Researcher: This site on SsrA-binding protein sets aromatic and aliphatic side chains on strands beside charged helices and loops, so a minibinder has to cover a greasy surface while accommodating the charges around it.

The target sequence is: MAKKKKQNNPNSIAQNKKARFDYFIEETFEAGLALEGWEVKSLRQGKVQINESYILLKNNEAWLFGALITPLITASTHSNHDPLRLRKLLMHRREIDRLMGLVDQKGFTVVPLGLHWSKGKVKISIGLAKGKKLHDKRATQKERDWNRDKQRIMKYHA

The starting binder, 66 residues long, is: ELKSYNIILMLLKKNEERGRRVVRQVSRFLGASEELVDENEKKYKKLLKEARKKGLKHFTLRFIVN

Predicted structure:
Amino acid sequence: MAKKKKQNNPNSIAQNKKARFDYFIEETFEAGLALEGWEVKSLRQGKVQINESYILLKNNEAWLFGALITPLITASTHSNHDPLRLRKLLMHRREIDRLMGLVDQKGFTVVPLGLHWSKGKVKISIGLAKGKKLHDKRATQKERDWNRDKQRIMKYHA
Amino acid sequence: ELKSYNIILMLLKKNEERGRRVVRQVSRFLGASEELVDENEKKYKKLLKEARKKGLKHFTLRFIVN
């Protein structure tokens, strides 16, 4: 059986290296993912791209958007293998509450950082992040973007 | 009343179609009507073009919902 020869972390499945370049990460969290069997099989073969994926917090739940898990050829007989389906994060309610507060009050966002195996289960690392664009400059750019979008909504109300 | 959500999107230089699919998915998840789903996608395409012209690595997309 072929073994992984040159990995820094043999349990790693995927890393979102661009996120660490583009954001200041204040804190990291680990969560489970609600996956279907075909997805777990694909992840064992590394058939995933987690770059350009996002975390949304809504209704005291956390969801992963935009992670591409490609079905294996052996799974092609199944009819409902959406590679880009939404995946729910398995986190304690207290952790979700804390993240929602920080996002709402402190201008943070939650970004996916990577996937790995832990005790036979897939885990996702997520980061509480601020964009380097916001950190590097324009203290008012966040408010300016928010106000501009509000104006557009009110102008295009049809 | 109209509601909006902020999402920071990285530029999808090679995968514009993937980005459009994600924007439509997010719009529906947030409860947008199909008309607003279409508007959010159009907004994404416009912002992506502007960001590419300016060499920006990110832009913020504020989703318009219900």
């Amino acid at each position: 059986m072929a073994k992984k020869k040159k990995q820094n972390n043999p349990n790693s499945i995927a890393q979102n290296k661009k996120a660490r370049f583009d954001y200041f990460i204040e804190e990291t969290f680990e969560a489970g993912l609600a996956l279907e069997g075909w997805e777990v099989k694909s992840l064992r073969q590394g058939k995933v791209q987690i770059n350009e994926s996002y975390i949304l917090l809504k209704n005291n739940e956390a969801w992963l958007f935009g992670a591409l898990i490609t079905p294996l050829i052996t799974a092609s007989t199944h009819s409902n293998h959406d590679p880009l389906r939404l995946r729910k994060l398995l986190m304690h309610r207290r952790e979700i509450d804390r993240l929602m507060g920080l996002v709402d009050q402190k201008g943070f966002t939650v970004v996916p950082l990577g996937l790995h195996w832990s005790k036979g289960k897939v885990k996702i690392s997520i980061g509480l992040a601020k964009g380097k664009k916001l950190h590097d400059k324009r203290a008012t750019q966040k408010e300016r973007d928010w106000n501009r979008d509000k104006q557009r909504i009110m102008k295009y109300h049809a | 009343e109209l509601k909006s959500y902020n999402i920071i999107l990285m530029l999808l230089k090679k995968n514009e179609e993937r980005g459009r699919r994600v924007v439509r998915q997010v719009s529906r998840f947030l409860g947008a009507s199909e008309e607003l789903v279409d508007e959010n996608e159009k907004k994404y395409k416009k912002l992506l073009k502007e960001a590419r012209k300016k060499g920006l690595k990110h832009f913020t997309l504020r989703f318009i919902v219900n």

Modeller: Every structure and outcome here is a computed prediction, and none is an experimental measurement. Each mutant is compared with the baseline, meaning the best design up to that point.

Researcher: What happens with p.Ile8Val/p.Leu9Met/p.Leu30Lys, in the binder's first strand and first helix?

Modeller: Predicted binding is greatly reduced, and the starting design remains the baseline. There, binder Ile8 rests against target Tyr23 and Thr109, Leu9 against target Tyr54, and Leu30 grazes target Lys58. The mutant cannot be placed reliably. Altered strand packing or a lysine near another positive charge could be responsible, but the mutations cannot be judged separately.

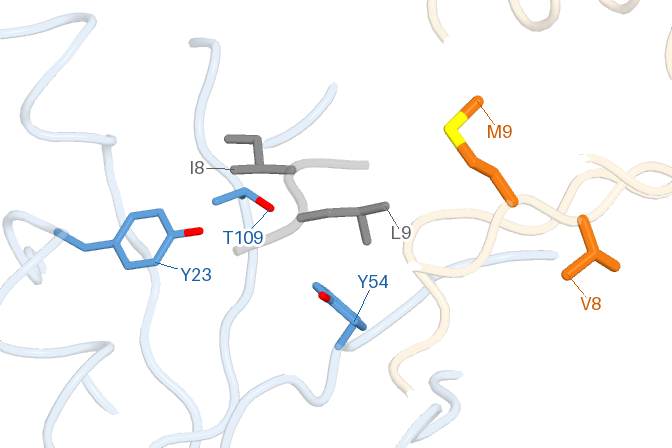
Mutations p.Ile8Val/p.Leu9Met are overlaid on the earlier pose, with old side chains gray, new ones orange, and target Tyr23, Tyr54 and Thr109 blue. Here and below, any dashes link polar atoms that lie close in one sampled model; the text goes by what most predictions agree on, which may be fewer bonds.

Researcher: And p.Lys43Arg, in the second helix?

Modeller: Predicted binding is improved, and this becomes the baseline. The lysine forms a salt bridge with target Asp149, which the arginine only brushes, so the local contact does not explain the gain. The pose shifts, however: binder Ile7 and Val22 move from target Leu56 and Tyr54 onto Phe65, and binder Arg18 pairs with target Glu52. That rearrangement may supply the benefit.

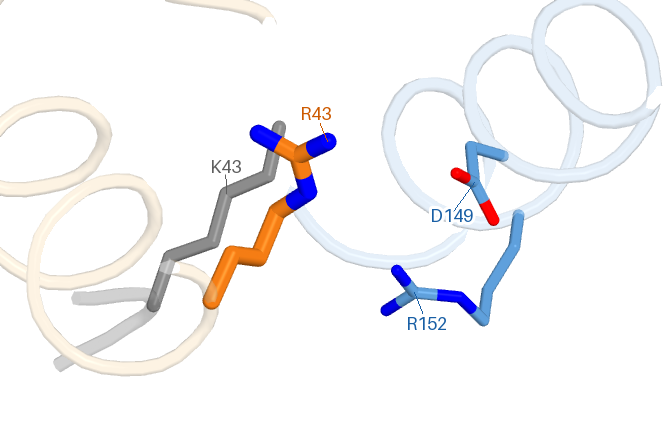
Mutation p.Lys43Arg is shown with target Asp149 and Arg152.

Researcher: What does p.Phe29Gly do in the first helix?

Modeller: It is predicted to destabilize the complex severely and is dropped. The phenylalanine ring lies against target Leu56, Trp63 and Leu86, and with glycine no dependable pose emerges. Glycine probably leaves that hydrophobic patch uncovered and may loosen the helix too.

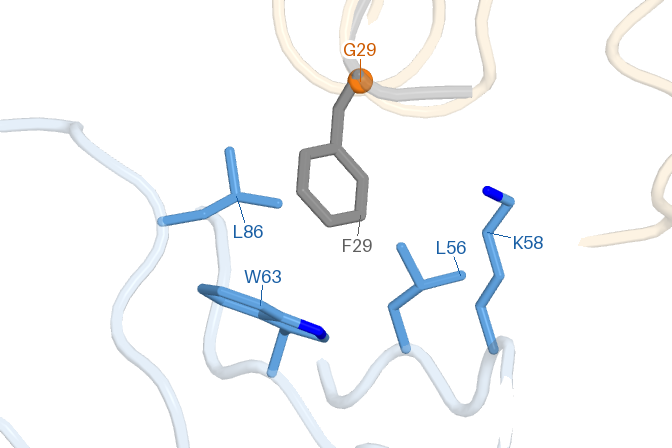
Mutation p.Phe29Gly is overlaid on the earlier pose beside target Leu56, Trp63 and Leu86.

Researcher: What about p.Phe29Arg?

Modeller: This mutant is also far inferior by the score, with an uncertain placement, so Phe29 stays. Arginine is long but ends in a charge that is costly to bury. Together, the two replacements suggest that this patch needs nonpolar bulk.

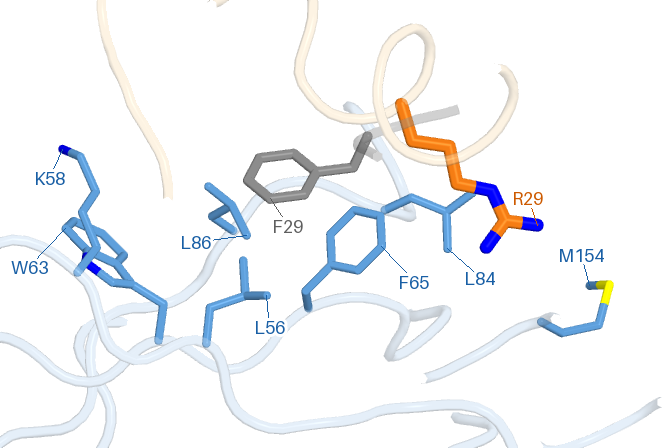
Mutation p.Phe29Arg appears with target Leu56, Lys58, Trp63, Phe65 and Leu86.

Researcher: How does p.Ser4Ile fare in the first strand?

Modeller: Predicted binding is essentially unchanged, and the baseline keeps serine. Both side chains lean on target Trp146. Despite some contact changes elsewhere, the added hydrophobic surface brings no evident benefit.

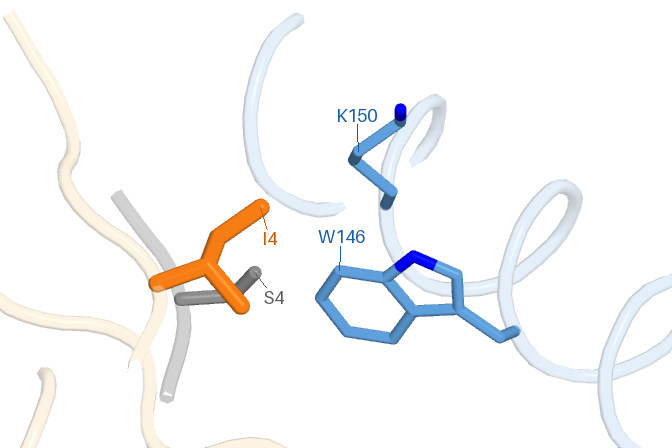
Mutation p.Ser4Ile is drawn beside target Trp146 and Lys150.

Researcher: What of p.Met10Arg/p.Val26Ile/p.Arg43Lys, spread over the first strand and both helices?

Modeller: The mutant is predicted to bind more tightly, and all three mutations carry forward. Binder Met10 lies against target Lys18, Ala19 and Tyr23. Arginine there keeps the Lys18 contact and the backbone hydrogen bond to target Tyr54, while adding a salt bridge to target Asp22. Binder Ile26, one carbon larger than valine, reaches target Leu56 as well as Phe65, and the restored Lys43 pairs with target Asp149 again. Charge pairing and fuller packing are both plausible contributors, but no single mutation can take the credit.

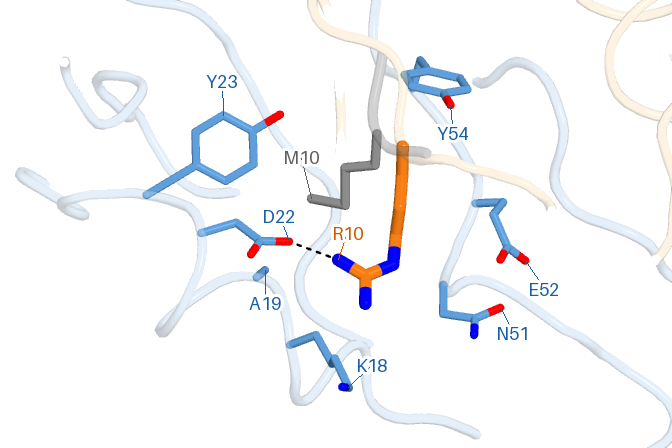
Mutation p.Met10Arg is shown among target Lys18, Asp22, Tyr23, Glu52 and Tyr54.

Researcher: And p.Thr60Ile, in the second strand?

Modeller: Predicted binding is sharply reduced, so threonine stays. It sits against target Lys142, whereas the mutant has no trustworthy pose. A small side chain with a hydroxyl may suit that charged neighbour better, although this contact hardly explains so large a loss.

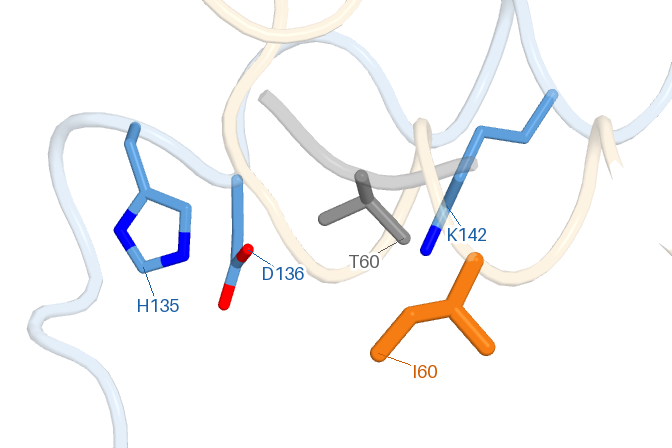
Mutation p.Thr60Ile is overlaid on the earlier pose near target His135, Asp136 and Lys142.

Researcher: What comes of p.Leu56Ala, in a binder loop?

Modeller: It is about level by the score and is not adopted. The binder's leucine only skims target Arg138, and alanine makes no lasting target contact, so there seems little to lose.

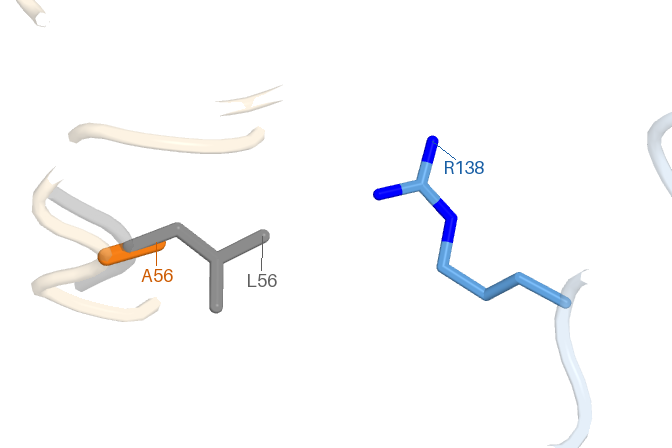
Binder mutation p.Leu56Ala is drawn with target Arg138.

Researcher: How about p.Ile8Arg, in the first strand?

Modeller: It is predicted to stabilize the complex and joins the baseline. By now, binder Ile8 makes only glancing contact with target Tyr23, Tyr54, Gly131 and His135. Arginine settles against Tyr23 and Gly131, and binder Arg18 regains the salt bridge to target Glu52 that the preceding baseline lacks. A long, flexible side chain probably reaches these target loops more easily than a short, branched one.

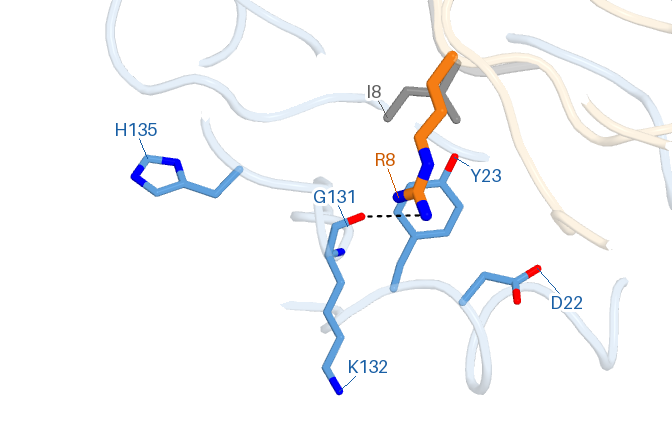
Mutation p.Ile8Arg appears with target Asp22, Tyr23, Gly131 and His135.

Researcher: What happens with p.Arg8Asn/p.Glu35Tyr/p.Arg62His, across both strands and the second helix?

Modeller: The mutant is predicted to bind more weakly and is set aside. Binder Asn8 only grazes target Tyr23 and Tyr54, giving up the arginine's packing. Binder positions 35 and 62 still meet target His157 and Trp146, respectively. This makes position 8 a suspect, though the other mutations may contribute.

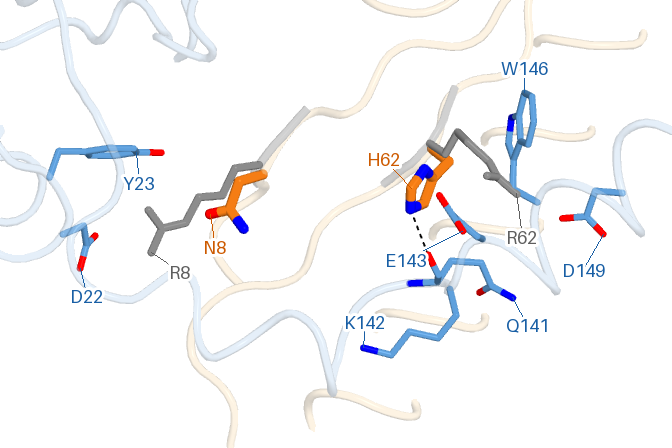
Mutations p.Arg8Asn/p.Arg62His are shown with target Asp22, Tyr23, Lys142 and Trp146.

Researcher: And p.Leu2His, in the loop at the binder's amino terminus?

Modeller: Predicted binding is about the same, and leucine is retained. It scarcely reaches target Ile153, and histidine finds no steady partner. The pose shifts and binder Arg8 leaves target Tyr23, with no clear net cost.

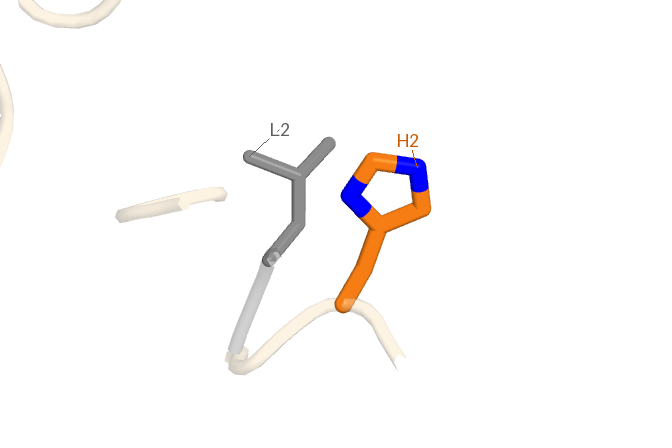
Mutation p.Leu2His is shown with the old binder overlaid on the new pose.

Researcher: What does p.Arg8Pro do?

Modeller: It is inferior by the score, so Arg8 stays. Proline contacts target Thr109 in place of Tyr23 and Gly131, and the bridge from binder Arg18 to target Glu52 disappears. Proline lacks both arginine's reach and a backbone amide hydrogen, which may make it a poor fit for this strand.

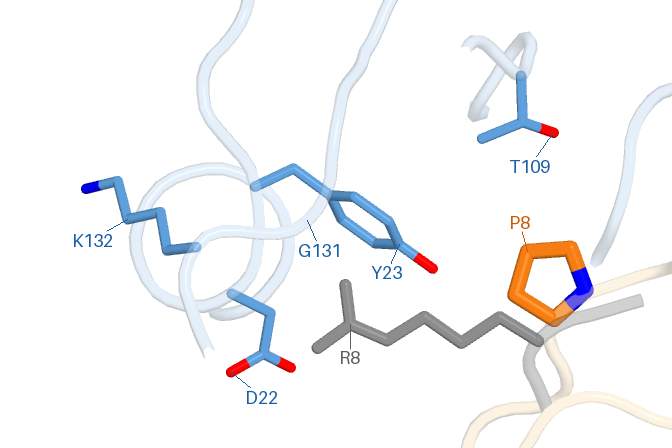
Mutation p.Arg8Pro is drawn among target Tyr23, Thr109 and Gly131.

Researcher: How does the charge reversal p.Lys43Asp fare?

Modeller: Predicted binding is reduced, and the baseline stands. Binder Lys43 now only brushes target Asp149, while aspartate forms a salt bridge with target Arg152. The pose shifts, adding contacts with target Met154 and Lys155, but binder Arg8 loses target Tyr23 and binder Arg18 loses target Glu52 and Leu68. The new ion pair apparently fails to repay those losses.

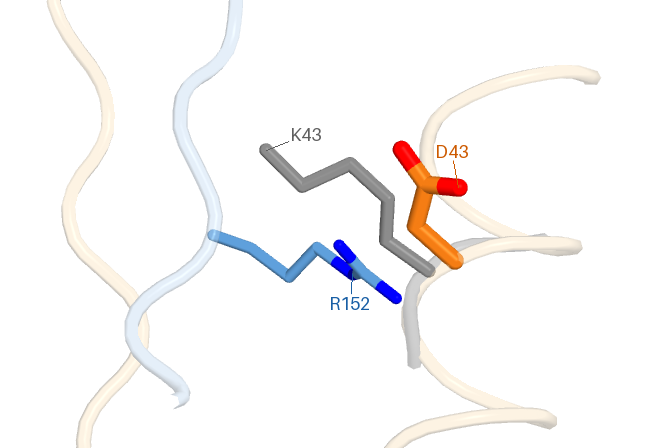
Mutation p.Lys43Asp appears beside target Arg152, with the old binder overlaid on the new pose.

Researcher: What about p.Ile26Glu, in the first helix?

Modeller: It is predicted to bind far more weakly and is not kept. Isoleucine nestles against target Leu56 and Phe65, and the mutant has no reliable placement. Stripping water from a carboxylate to put it on that nonpolar surface is probably too costly.

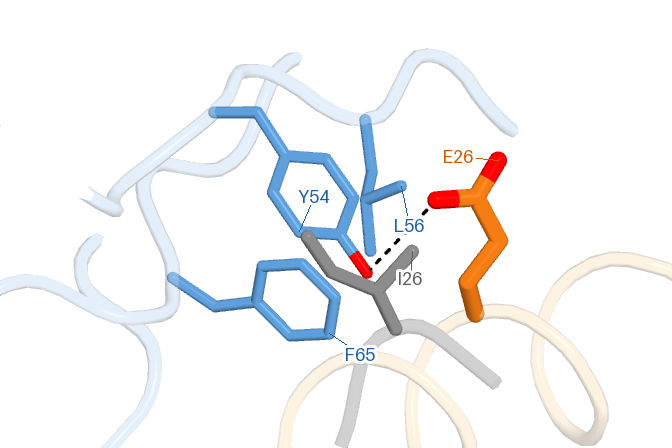
Mutation p.Ile26Glu is shown with target Tyr54, Leu56 and Phe65.

Researcher: And p.Ile26Phe?

Modeller: It is far inferior by the score, so isoleucine remains. The ring still meets target Leu56 and Phe65 and adds Tyr54, while binder Val22 loses target Gly66. These contacts do not account for the size of the drop, though the larger ring may crowd the helix against the target.

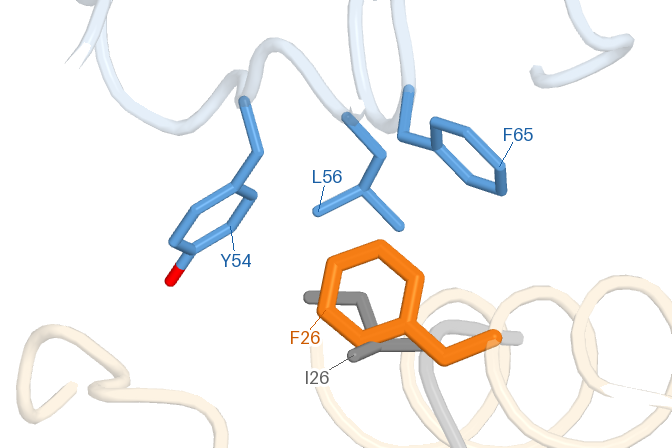
Mutation p.Ile26Phe is drawn beside target Tyr54, Leu56 and Phe65.

Researcher: What does p.Ile26Trp give?

Modeller: Predicted binding is greatly reduced, and the baseline holds. Isoleucine's fit against target Leu56 and Phe65 gives way to an uncertain pose. Alongside the phenylalanine result, this suggests too little room for an aromatic side chain.

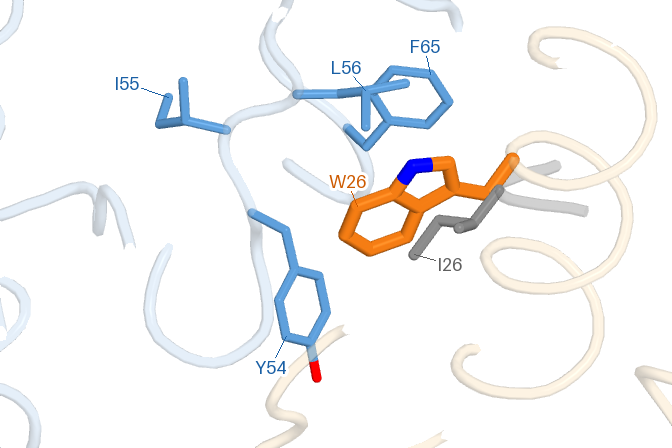
Mutation p.Ile26Trp appears with target Tyr54, Ile55, Leu56 and Phe65.

Researcher: Which design is best overall?

Modeller: The one carrying p.Ile8Arg/p.Met10Arg/p.Val26Ile, with position 43 back at its original lysine. It is far superior to the start by the score, and its interface is predicted with confidence.

Its sequence is: ELKSYNIRLRLLKKNEERGRRVVRQISRFLGASEELVDENEKKYKKLLKEARKKGLKHFTLRFIVN

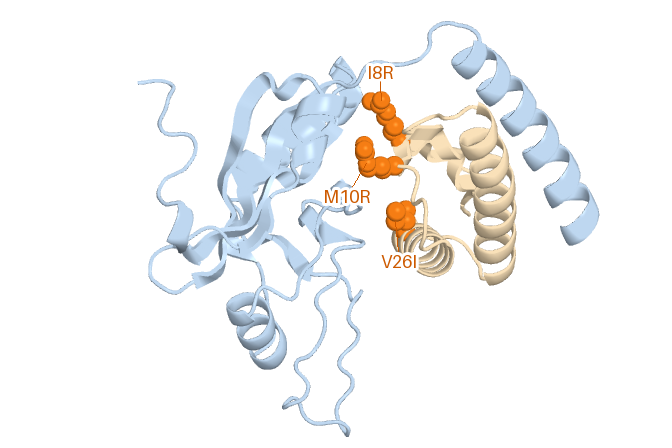
The whole final complex shows the target in pale blue and the binder in pale orange, with side chains that differ from the start as orange spheres.

Researcher: So what does this target want from a binder?

Modeller: The predictions favor a closely fitted hydrophobic centre: an aromatic Phe29 and a medium-sized aliphatic Ile26 on the patch formed by target Leu56, Trp63 and Phe65. Beside it, binder Leu9 and Val22 cover target Tyr54, though neither is varied alone.

Around that centre, they favor long, positively charged side chains. Binder Arg8 reaches target Tyr23 and Gly131 and is supported by single mutations. Binder Arg10 pairs with target Asp22 but arrives only in combination, while Arg18 and Arg21, which bridge to target Glu52 and Asp82, go unvaried. Binder position 43 does better with lysine or arginine than with aspartate, and position 60 with threonine than with isoleucine. Positions 2, 4 and 56 tolerate the replacements tried.

The predictions argue against glycine or arginine at binder position 29, an acidic or aromatic side chain at 26, and proline at 8.